# Substitutions in a helical minibinder against peptide-methionine (R)-S-oxide reductase

The starting design was a 69-residue, three-helix minibinder, modelled with its second helix lying across a loop-rich face of the target, peptide-methionine (R)-S-oxide reductase. All structures and binding outcomes here were computer predictions, not measurements.

Target sequence: MSPSLDSSPSSLPAVFPGARPEEEWRALLNEEQYRILRQKGTEKPFANRYDKHYSTHGTYNCAACDKPLYRADQKFKSSCGWPAYYDSIQGAVTRLRDPRFPDSPASEIVCANCGGHLGHVFAGEGFPTPTNQRHCVNSVSIRFEDGGLERD

Starting binder: NEMRELLKLFKKLLKEYPEKATPELRMAFNDFRIWVAEYLEYGDDDEYDKKVYEYYKKEYEKFKKKLEQ

Backbone model:
């Protein structure tokens, strides 16, 4: 009995509730953020902000639209040089088919609200995580929020 | 170019000996494939590109050496 295919990548155009004209994104994002989030760039490994950043609480939010994407407890240690997560907050991330890799288990991942490029997800690598998946995410695409649910 | 050649060699070994690969090795191959695809569009920093290449070359050599035992 196979797992559900609900999280399978889609080749259909995605609809993003927080979509904006690209001119507005250029005004809101710095040059590197725009290159990665809007133009599907990839940051350099091993020297980025969140590669070796870990917390017991909080979330990693979309740097563009502030949507919470990953809980801190979904991050796991890998040696890949980018922050890695074994799952996302439900509904936060959309998987898109990447035609450059038709023979690969990799899918592009984007923010479900604004469509900002996050990186790629890989299945079946064999890490001892609940999902056997690795969301490999550009640090520039996210911003950590340290438990902002506490108001007092 | 050297990155594409290394990627081909890496892929060949993984295809022939999939049961011998570790999660770290599968991760290295997956990340390397993405990076090589992106290299032609954004590869304008030779120093960092060389460091990235050397990292993946070391992972390939580890795999190859393990198979020779």
């Amino acid at each position: 009995m196979s797992p559900s295919l609900d999280s399978s990548p889609s080749s259909l155009p995605a609809v993003f509730p927080g979509a904006r004209p690209e001119e507005e994104w250029r005004a809101l994002l710095n040059e590197e953020q725009y290159r990665i989030l809007r133009q599907k760039g990839t940051e350099k490994p091993f020297a980025n902000r969140y590669d070796k950043h870990y917390s017991t609480h909080g979330t990693y939010n979309c740097a563009a639209c502030d949507k919470p994407l990953y809980r801190a407890d979904q991050k796991f240690k890998s040696s890949c040089g980018w922050p890695a997560y074994y799952d996302s907050i439900q509904g936060a991330v959309t998987r898109l088919r990447d035609p450059r890799f038709p023979d690969s288990p990799a899918s592009e991942i984007v923010c479900a609200n604004c469509g900002g490029h996050l990186g790629h997800v890989f299945a079946g690598e064999g890490f001892p995580t609940p999902t056997n998946q690795r969301h490999c995410v550009n640090s520039v695409s996210i911003r950590f929020e340290d438990g902002g649910l506490e108001r007092d | 170019n050297e990155m594409r050649e290394l990627l081909k060699l890496f892929k060949k070994l993984l295809k022939e000996y999939p049961e011998k690969a570790t999660p770290e090795l599968r991760m290295a191959f997956n990340d390397f494939r993405i990076w090589v695809a992106e290299y032609l569009e954004y590869g304008d920093d030779d120093e960092y590109d060389k460091k990235v290449y050397e990292y993946y070359k070391k992972e390939y050599e580890k795999f190859k050496k393990k198979l020779e035992q």

At one end of helix 2, binder Pro23 and Arg26 met the target loop running from Glu125 to Phe127. In the middle, binder Met27, Asn30, Asp31 and Ile34 faced a patch that included target Trp82, Phe122 and Arg134, while binder Arg33 and Ala37 lay against target Phe101. Helix 3 ran alongside target Lys44, Pro45 and Phe46. Each trial altered the incumbent, meaning the best design so far, and was compared with it.

## Helix 2 and the adjoining helix 3

Trial 1 was Trp35Phe, at a helix 2 residue that only grazed target Pro45. Modelled against the target, the variant gained affinity and became the incumbent. Phe35 made no lasting target contact, and salt bridges from binder Lys11 to target Asp103 and from binder Glu38 to target Arg100 disappeared. The contacts did not explain the gain.

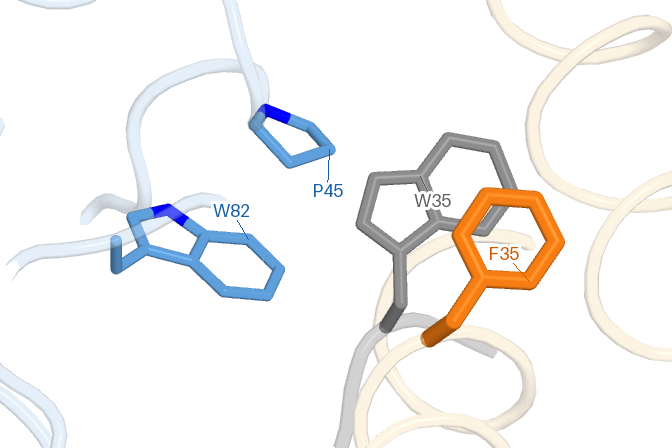
Trp35Phe beside target Pro45 and Trp82, with the old side chain in gray, the new one in orange and target residues in blue. Only one of the repeated predictions is pictured each time, with dashes for its possible hydrogen bonds; the text counts only contacts that most of the models share.

Trial 2 was Asn30Phe+Tyr56Trp. Asn30 had rested on target Phe122 and hydrogen-bonded to Glu125, while Tyr56, in helix 3, had brushed Trp82. Carrying both, the binder was predicted to bind far worse than the incumbent, and it could not be placed reliably. A bulky ring replacing a small hydrogen-bonding amide may have been the problem, but the substitutions were not tested separately.

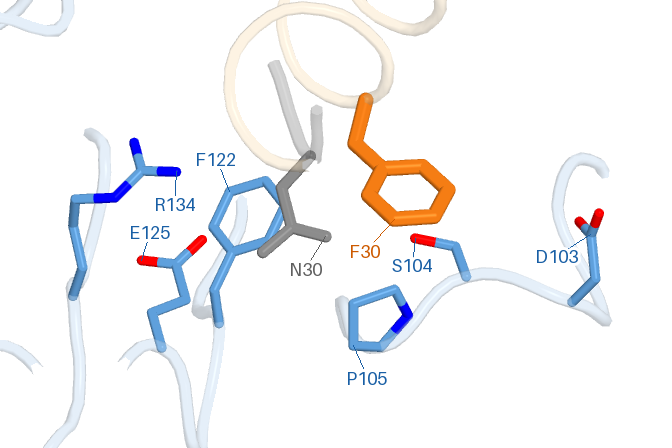
Asn30Phe, with nearby target residues including Phe122, Glu125 and Arg134.

Trial 3, Asp49Trp, replaced a helix 3 residue that formed a salt bridge with target Lys44. With it in place, the modelled binder engaged the target about as well as the incumbent. Trp49 found no stable partner, though binder Phe35 now touched target Trp82. The bridge seemed dispensable, as ion pairs at an interface's edge often are.

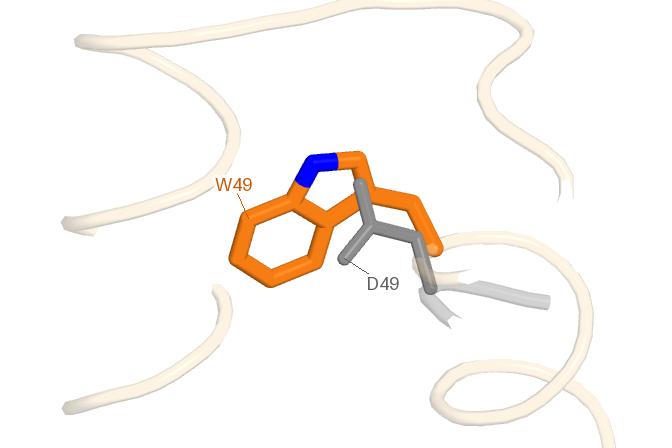
Asp49Trp, with the old binder laid onto the new pose and no target residue near enough to draw.

## The target's Glu125 loop and Phe101 patch

Trial 4 was Pro23His, where the proline had nestled against target Gly126 and Phe127. Predicted affinity worsened. His23 kept both contacts and added a hydrogen bond to the Gly126 backbone, but binder Arg26 lost its bond to the Glu125 backbone, and binder Glu24 left Phe127. The larger ring may have disturbed how its neighbours met the loop.

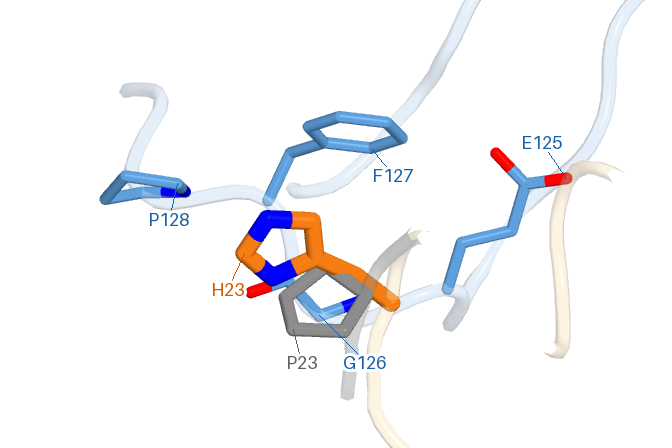
Pro23His against target Glu125, Gly126, Phe127 and Pro128.

Trial 5 tried Pro23Ala at the same contact with target Gly126 and Phe127. Computed affinity turned out essentially unchanged. Ala23 touched both residues and the Arg26 bond survived, suggesting that a compact nonpolar side chain was enough. Binder Glu24 again left Phe127, so that contact probably mattered little.

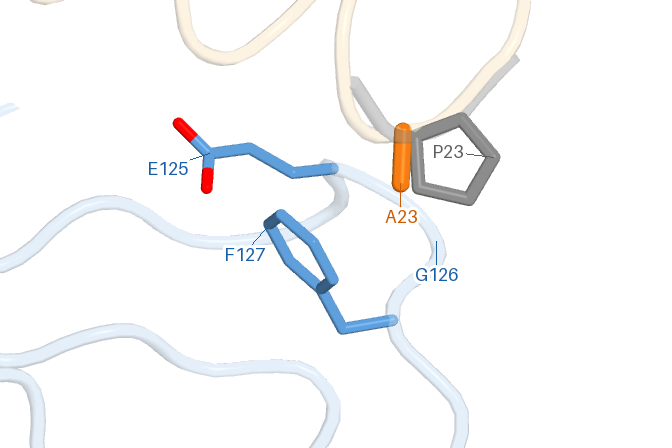
Pro23Ala against target Glu125, Gly126 and Phe127.

Trial 6 was Arg4Glu+Glu19Lys+Arg33Lys. Of the old residues, only Arg33 had consistently touched the target, lying on Phe101 and hydrogen-bonding to Ser104. For this variant, predicted affinity stayed level. Lys33 reproduced both interactions, as another long, basic side chain might, and the other two positions remained clear of the target.

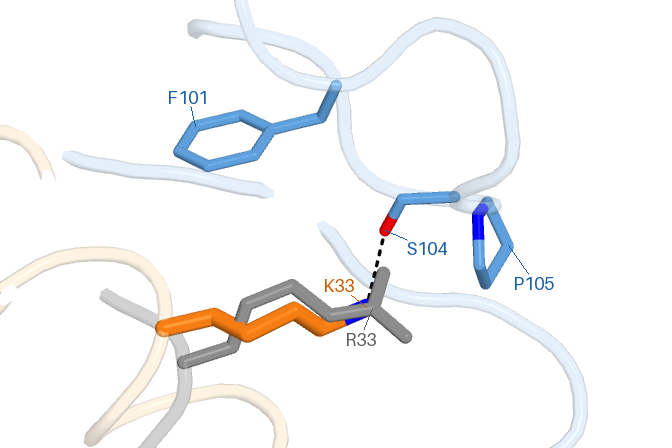
Arg33Lys beside target Phe101, Ser104 and Pro105.

Trial 7 was Arg26Lys. The arginine had lain along target Glu125 and donated a hydrogen bond to its backbone. The variant showed a loss in modelled affinity. Lys26 still touched Glu125 but missed the backbone bond, and binder Arg33 lost its bond to target Ser104. Positive charge alone apparently could not replace the reach and geometry of the guanidinium group.

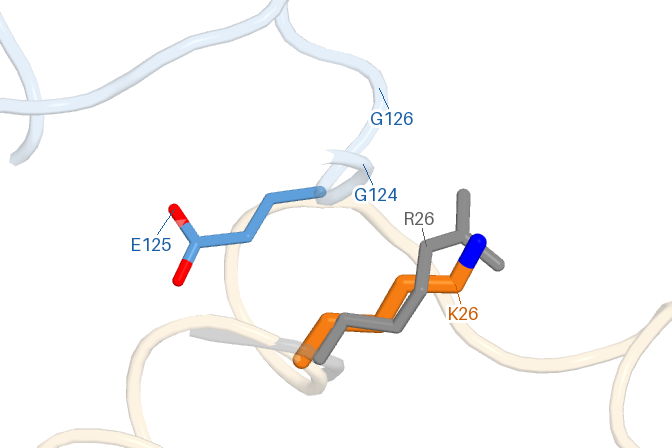
Arg26Lys beside target Gly124, Glu125 and Gly126.

Trial 8, Ala37Gly, removed a methyl group that sat against target Phe101. Carrying it, the binder was expected to bind worse than the incumbent. Gly37 hardly reached the ring. Lost nonpolar contact was a likely cause, perhaps compounded by glycine's tendency to loosen a helix.

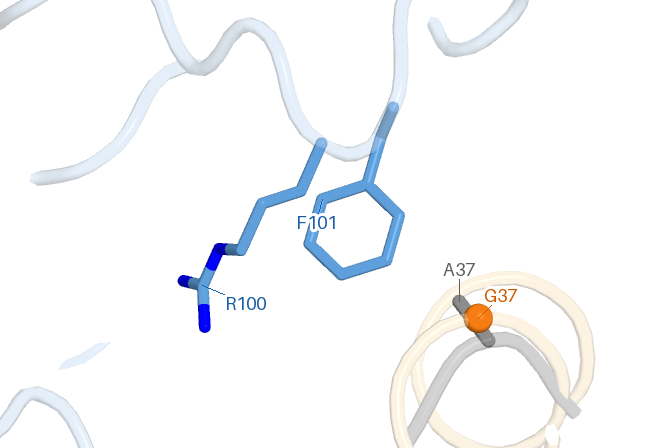
Ala37Gly next to target Arg100 and Phe101.

Trial 9 was Ala37Thr+Glu41Gln+Tyr48Trp. Ala37 had contacted target Phe101, Glu41 had skimmed Arg100, and Tyr48 had leaned on Lys44 and Pro45, hydrogen-bonding to the Pro45 backbone. With all three in place, the target was predicted to be engaged about as well as before. Thr37 kept Phe101, Gln41 had no steady partner, and Trp48 retained the backbone bond while covering Lys44, Phe46 and Ala47. Preserving the main contacts may have been why little changed.

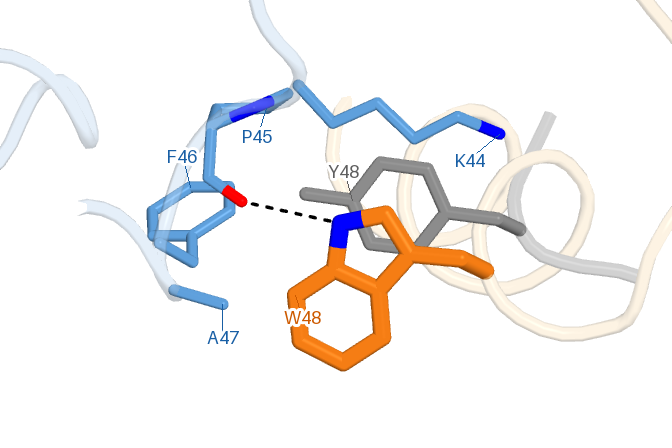
Tyr48Trp along target Lys44, Pro45, Phe46 and Ala47.

Trial 10, Arg26Gln, revisited the arginine bonded to the target's Glu125 backbone. Computed affinity worsened. Like lysine, Gln26 touched Glu125 without making that bond, and the link from binder Arg33 to target Ser104 went too. Binder Glu38 also came near the like-charged target Asp98. A neutral donor seemed no adequate substitute either.

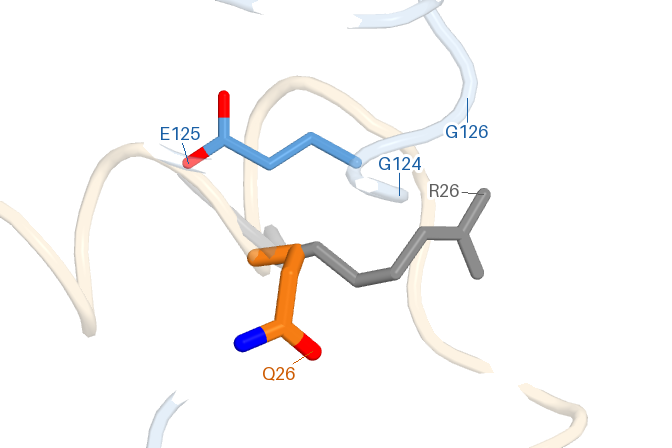
Arg26Gln beside target Gly124, Glu125 and Gly126.

## The middle of helix 2 and its flanks

Trial 11 was Asp31Leu, at the aspartate that formed a salt bridge with target Arg134. Predicted affinity turned out far lower. Leu31 settled against target Cys80 and Trp82, but that nonpolar contact apparently could not compensate for leaving Arg134 without its counter-charge in the heart of the interface.

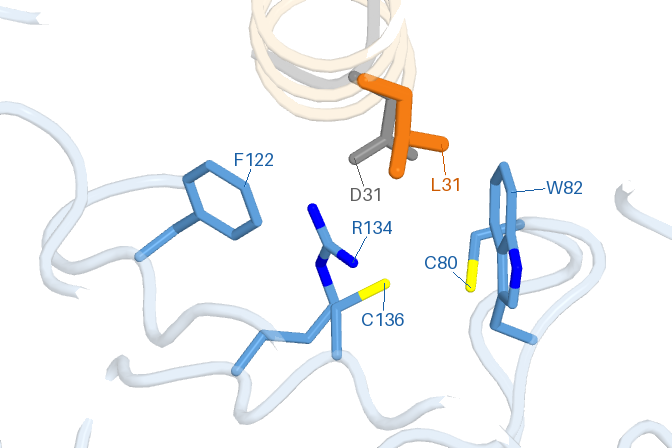
Asp31Leu among target Cys80, Trp82, Phe122, Arg134 and Cys136.

Trial 12, Arg26Asp, reversed the charge of the residue bonded to the target's Glu125 backbone. For this variant, modelled affinity fell relative to the incumbent. Asp26 scarcely reached Glu125, and binder Arg33 again lost target Ser104. Since basic, neutral and acidic replacements all fared worse, the missing backbone bond looked a better explanation than charge.

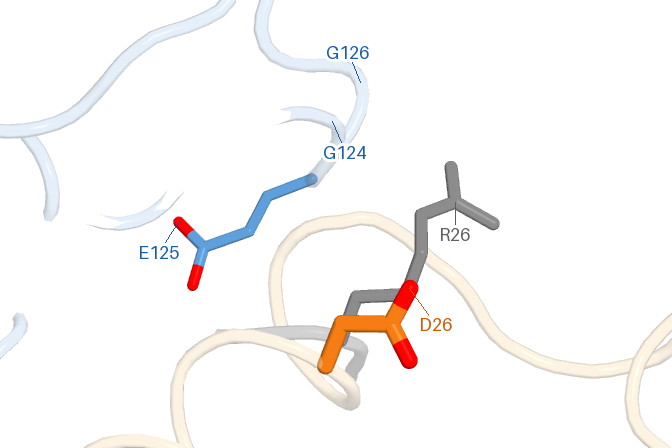
Arg26Asp beside target Gly124, Glu125 and Gly126.

Trial 13 was Tyr55His, at a helix 3 residue in only marginal contact with target Ser79. The variant showed no real change in predicted affinity and was not kept. His55 lay against target Phe46, a peripheral contact that seemed to add little by itself.

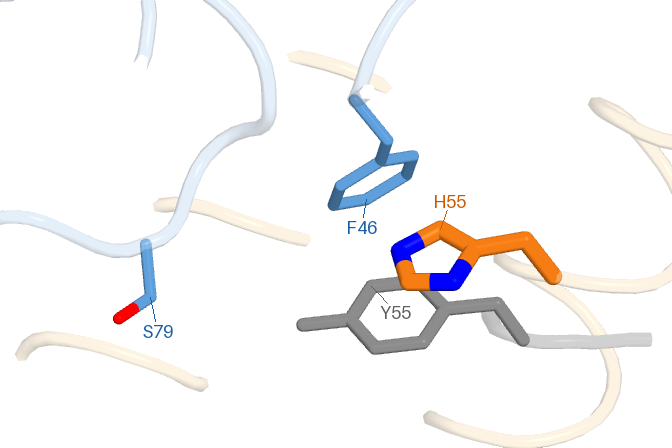
Tyr55His near target Phe46 and Ser79.

Trial 14 was Met27Glu+Asn30Leu+Val52Ala. Met27 had fitted among target Ser78, Cys80, Phe127 and Arg134, Asn30 had engaged Phe122 and Glu125, and Val52 had touched Pro45. Carrying these, the binder was predicted to bind far worse, and no dependable binding arrangement emerged. Putting a charge in the methionine's place and removing the amide were both plausible causes, though neither was isolated.

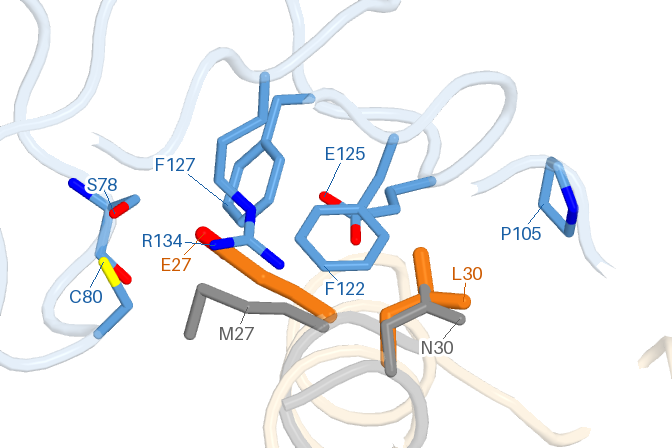
Met27Glu and Asn30Leu, laid onto the earlier design's pose, with target residues including Cys80, Phe122, Glu125, Phe127 and Arg134.

Trial 15 was Pro23Gly+Arg26Phe+Asp46Ile. Pro23 and Arg26 had held the target's Glu125 to Phe127 loop, while Asp46, in a binder loop, had just brushed target Lys44. With these in place, the modelled binder engaged the target far less well. Gly23 made a backbone-to-backbone hydrogen bond with Glu125 but gave up the proline's packing. Phe26 touched Glu125 without bonding to it, and Ile46 had no lasting contact. Losing both original holds on the loop probably contributed.

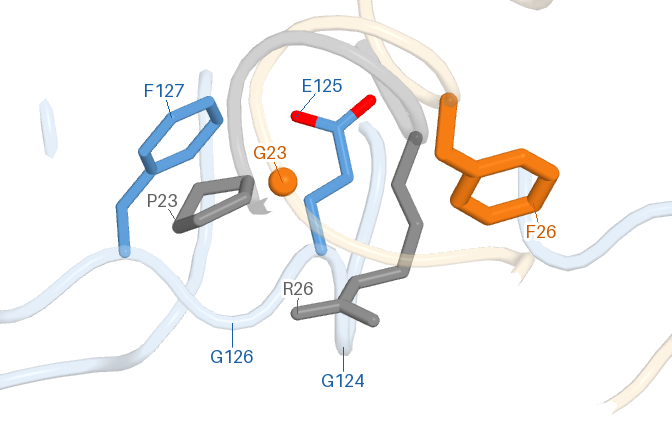
Pro23Gly and Arg26Phe along target Gly124, Glu125, Gly126 and Phe127.

Trial 16 was Pro23Arg+Arg33Lys+Ile34Ala. Pro23 had met target Gly126 and Phe127, Arg33 had met Phe101 and Ser104, and Ile34 had been tucked among Phe101, His120 and Phe122. Predicted affinity worsened sharply, and the binder's placement became uncertain. Because Arg33Lys had been tolerated in trial 6, suspicion fell on crowding at position 23, a cavity at position 34, or both.

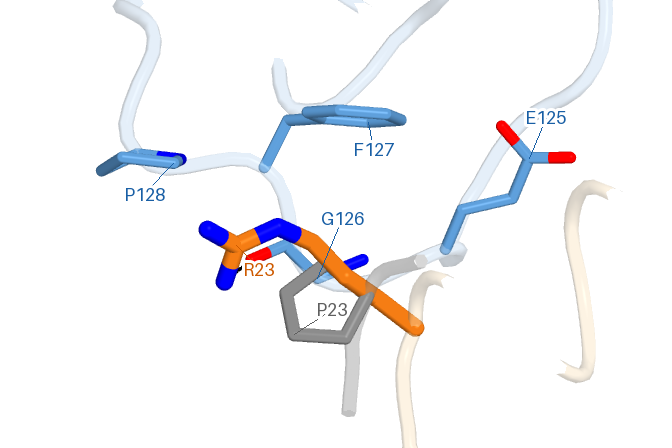
Pro23Arg by target Glu125, Gly126, Phe127 and Pro128.

Trial 17, Asn30Asp+Asp31Asn, exchanged the amide bonded to target Glu125 with the acid paired to target Arg134. Computed affinity turned out far lower. Asp30 stayed on Phe122 but put a negative charge beside Glu125. Asn31 touched Trp82 and hydrogen-bonded to Arg134 and the Cys80 backbone, without a salt bridge. The binder's net charge was unchanged, so where the charge sat appeared to be what mattered.

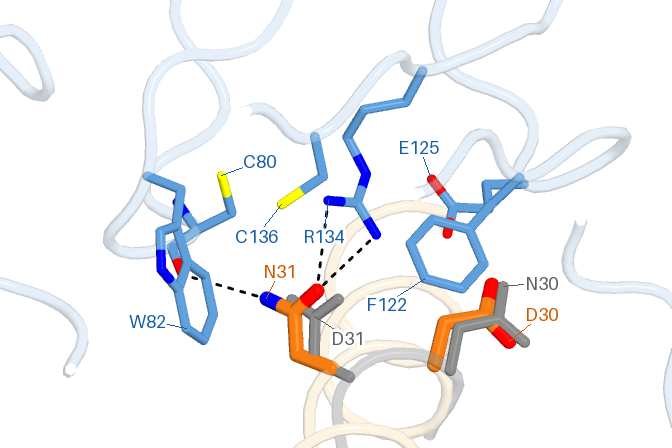
Asn30Asp and Asp31Asn with target Cys80, Trp82, Phe122, Glu125, Arg134 and Cys136.

## The outer surface and rim

Trial 18 was Lys12Glu+Glu19Lys+Tyr42Asn, at binder positions in helix 1, the following loop and the end of helix 2, none in regular contact with the target. For this variant, predicted affinity rose, and it became the incumbent. The new side chains also stayed off the target. Binder Pro23 added contact with target Glu125, while binder Glu24 and Val52 lost theirs with target Phe127 and Pro45. These shifts offered no clear explanation, and no single substitution could be credited.

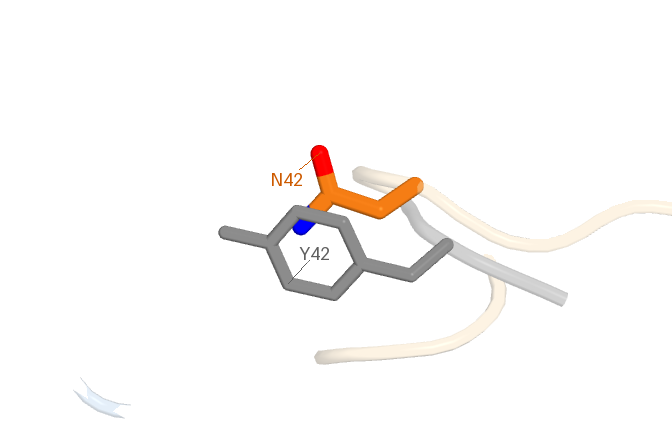
Tyr42Asn, with no target residue close enough to draw.

Trial 19 was Glu41Lys+Tyr55His. In the new incumbent, Glu41 formed a salt bridge with target Arg100, and Tyr55 grazed target Phe46. The variant gained modelled affinity and was kept. Lys41 only skimmed target Gln39, while His55 rested on Phe46. Binder Glu38 traded a hydrogen bond to target Thr42 for a salt bridge with target Arg35, and binder Ile34 and Phe35 picked up target Thr42 and Pro45, respectively. The neutral result for Tyr55His in trial 13 hinted that Glu41Lys helped rearrange this rim, but that test used a different incumbent.

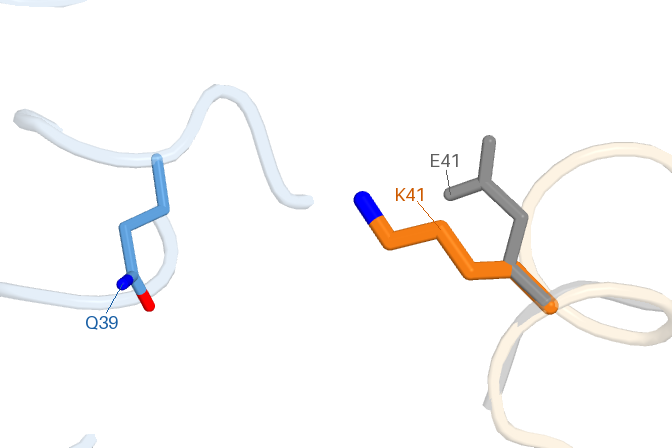
Glu41Lys near target Gln39, with the old binder laid onto the new pose.

## The whole interface

The best design was the trial 19 variant, carrying Lys12Glu+Glu19Lys+Trp35Phe+Glu41Lys+Tyr42Asn+Tyr55His. Its interface was modelled with confidence, and its predicted binding was far better than the starting design's.

Final binder: NEMRELLKLFKELLKEYPKKATPELRMAFNDFRIFVAEYLKNGDDDEYDKKVYEHYKKEYEKFKKKLEQ

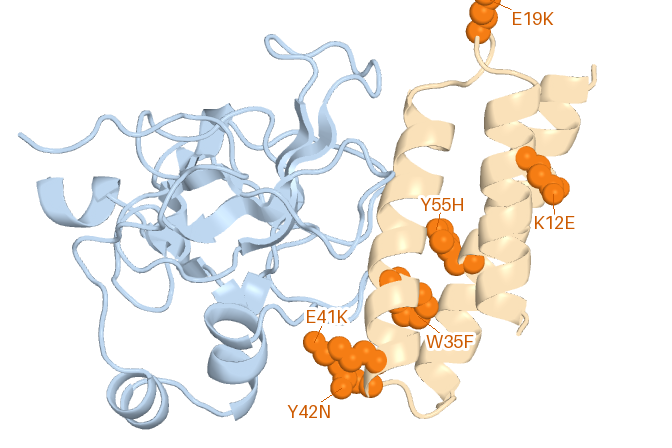
The final complex, with the target in pale blue, the binder in pale orange and side chains that differ from the start as orange spheres.

The predictions favored preserving the central face of helix 2. Single substitutions gave the clearest support for binder Asp31 opposite target Arg134, binder Arg26 reaching the target's Glu125 backbone, and small side chains other than glycine at binder positions 23 and 37, against target Phe127 and Phe101. Combined substitutions suggested, less directly, keeping flexible, nonpolar Met27 by target Cys80 and Phe127, the neutral amide of Asn30 by target Glu125, and hydrophobic Ile34 among target Phe101, His120 and Phe122.

Binder position 33 accepted either long basic residue, and helix 3 tolerated several changes. The predicted gains came from the rim and outer surface, including Phe in place of Trp at binder position 35. The predictions argued against bulk at binder position 23, an acid or a nonpolar residue at position 30, and giving up the Arg26 hydrogen bond or the Asp31 salt bridge for other contacts.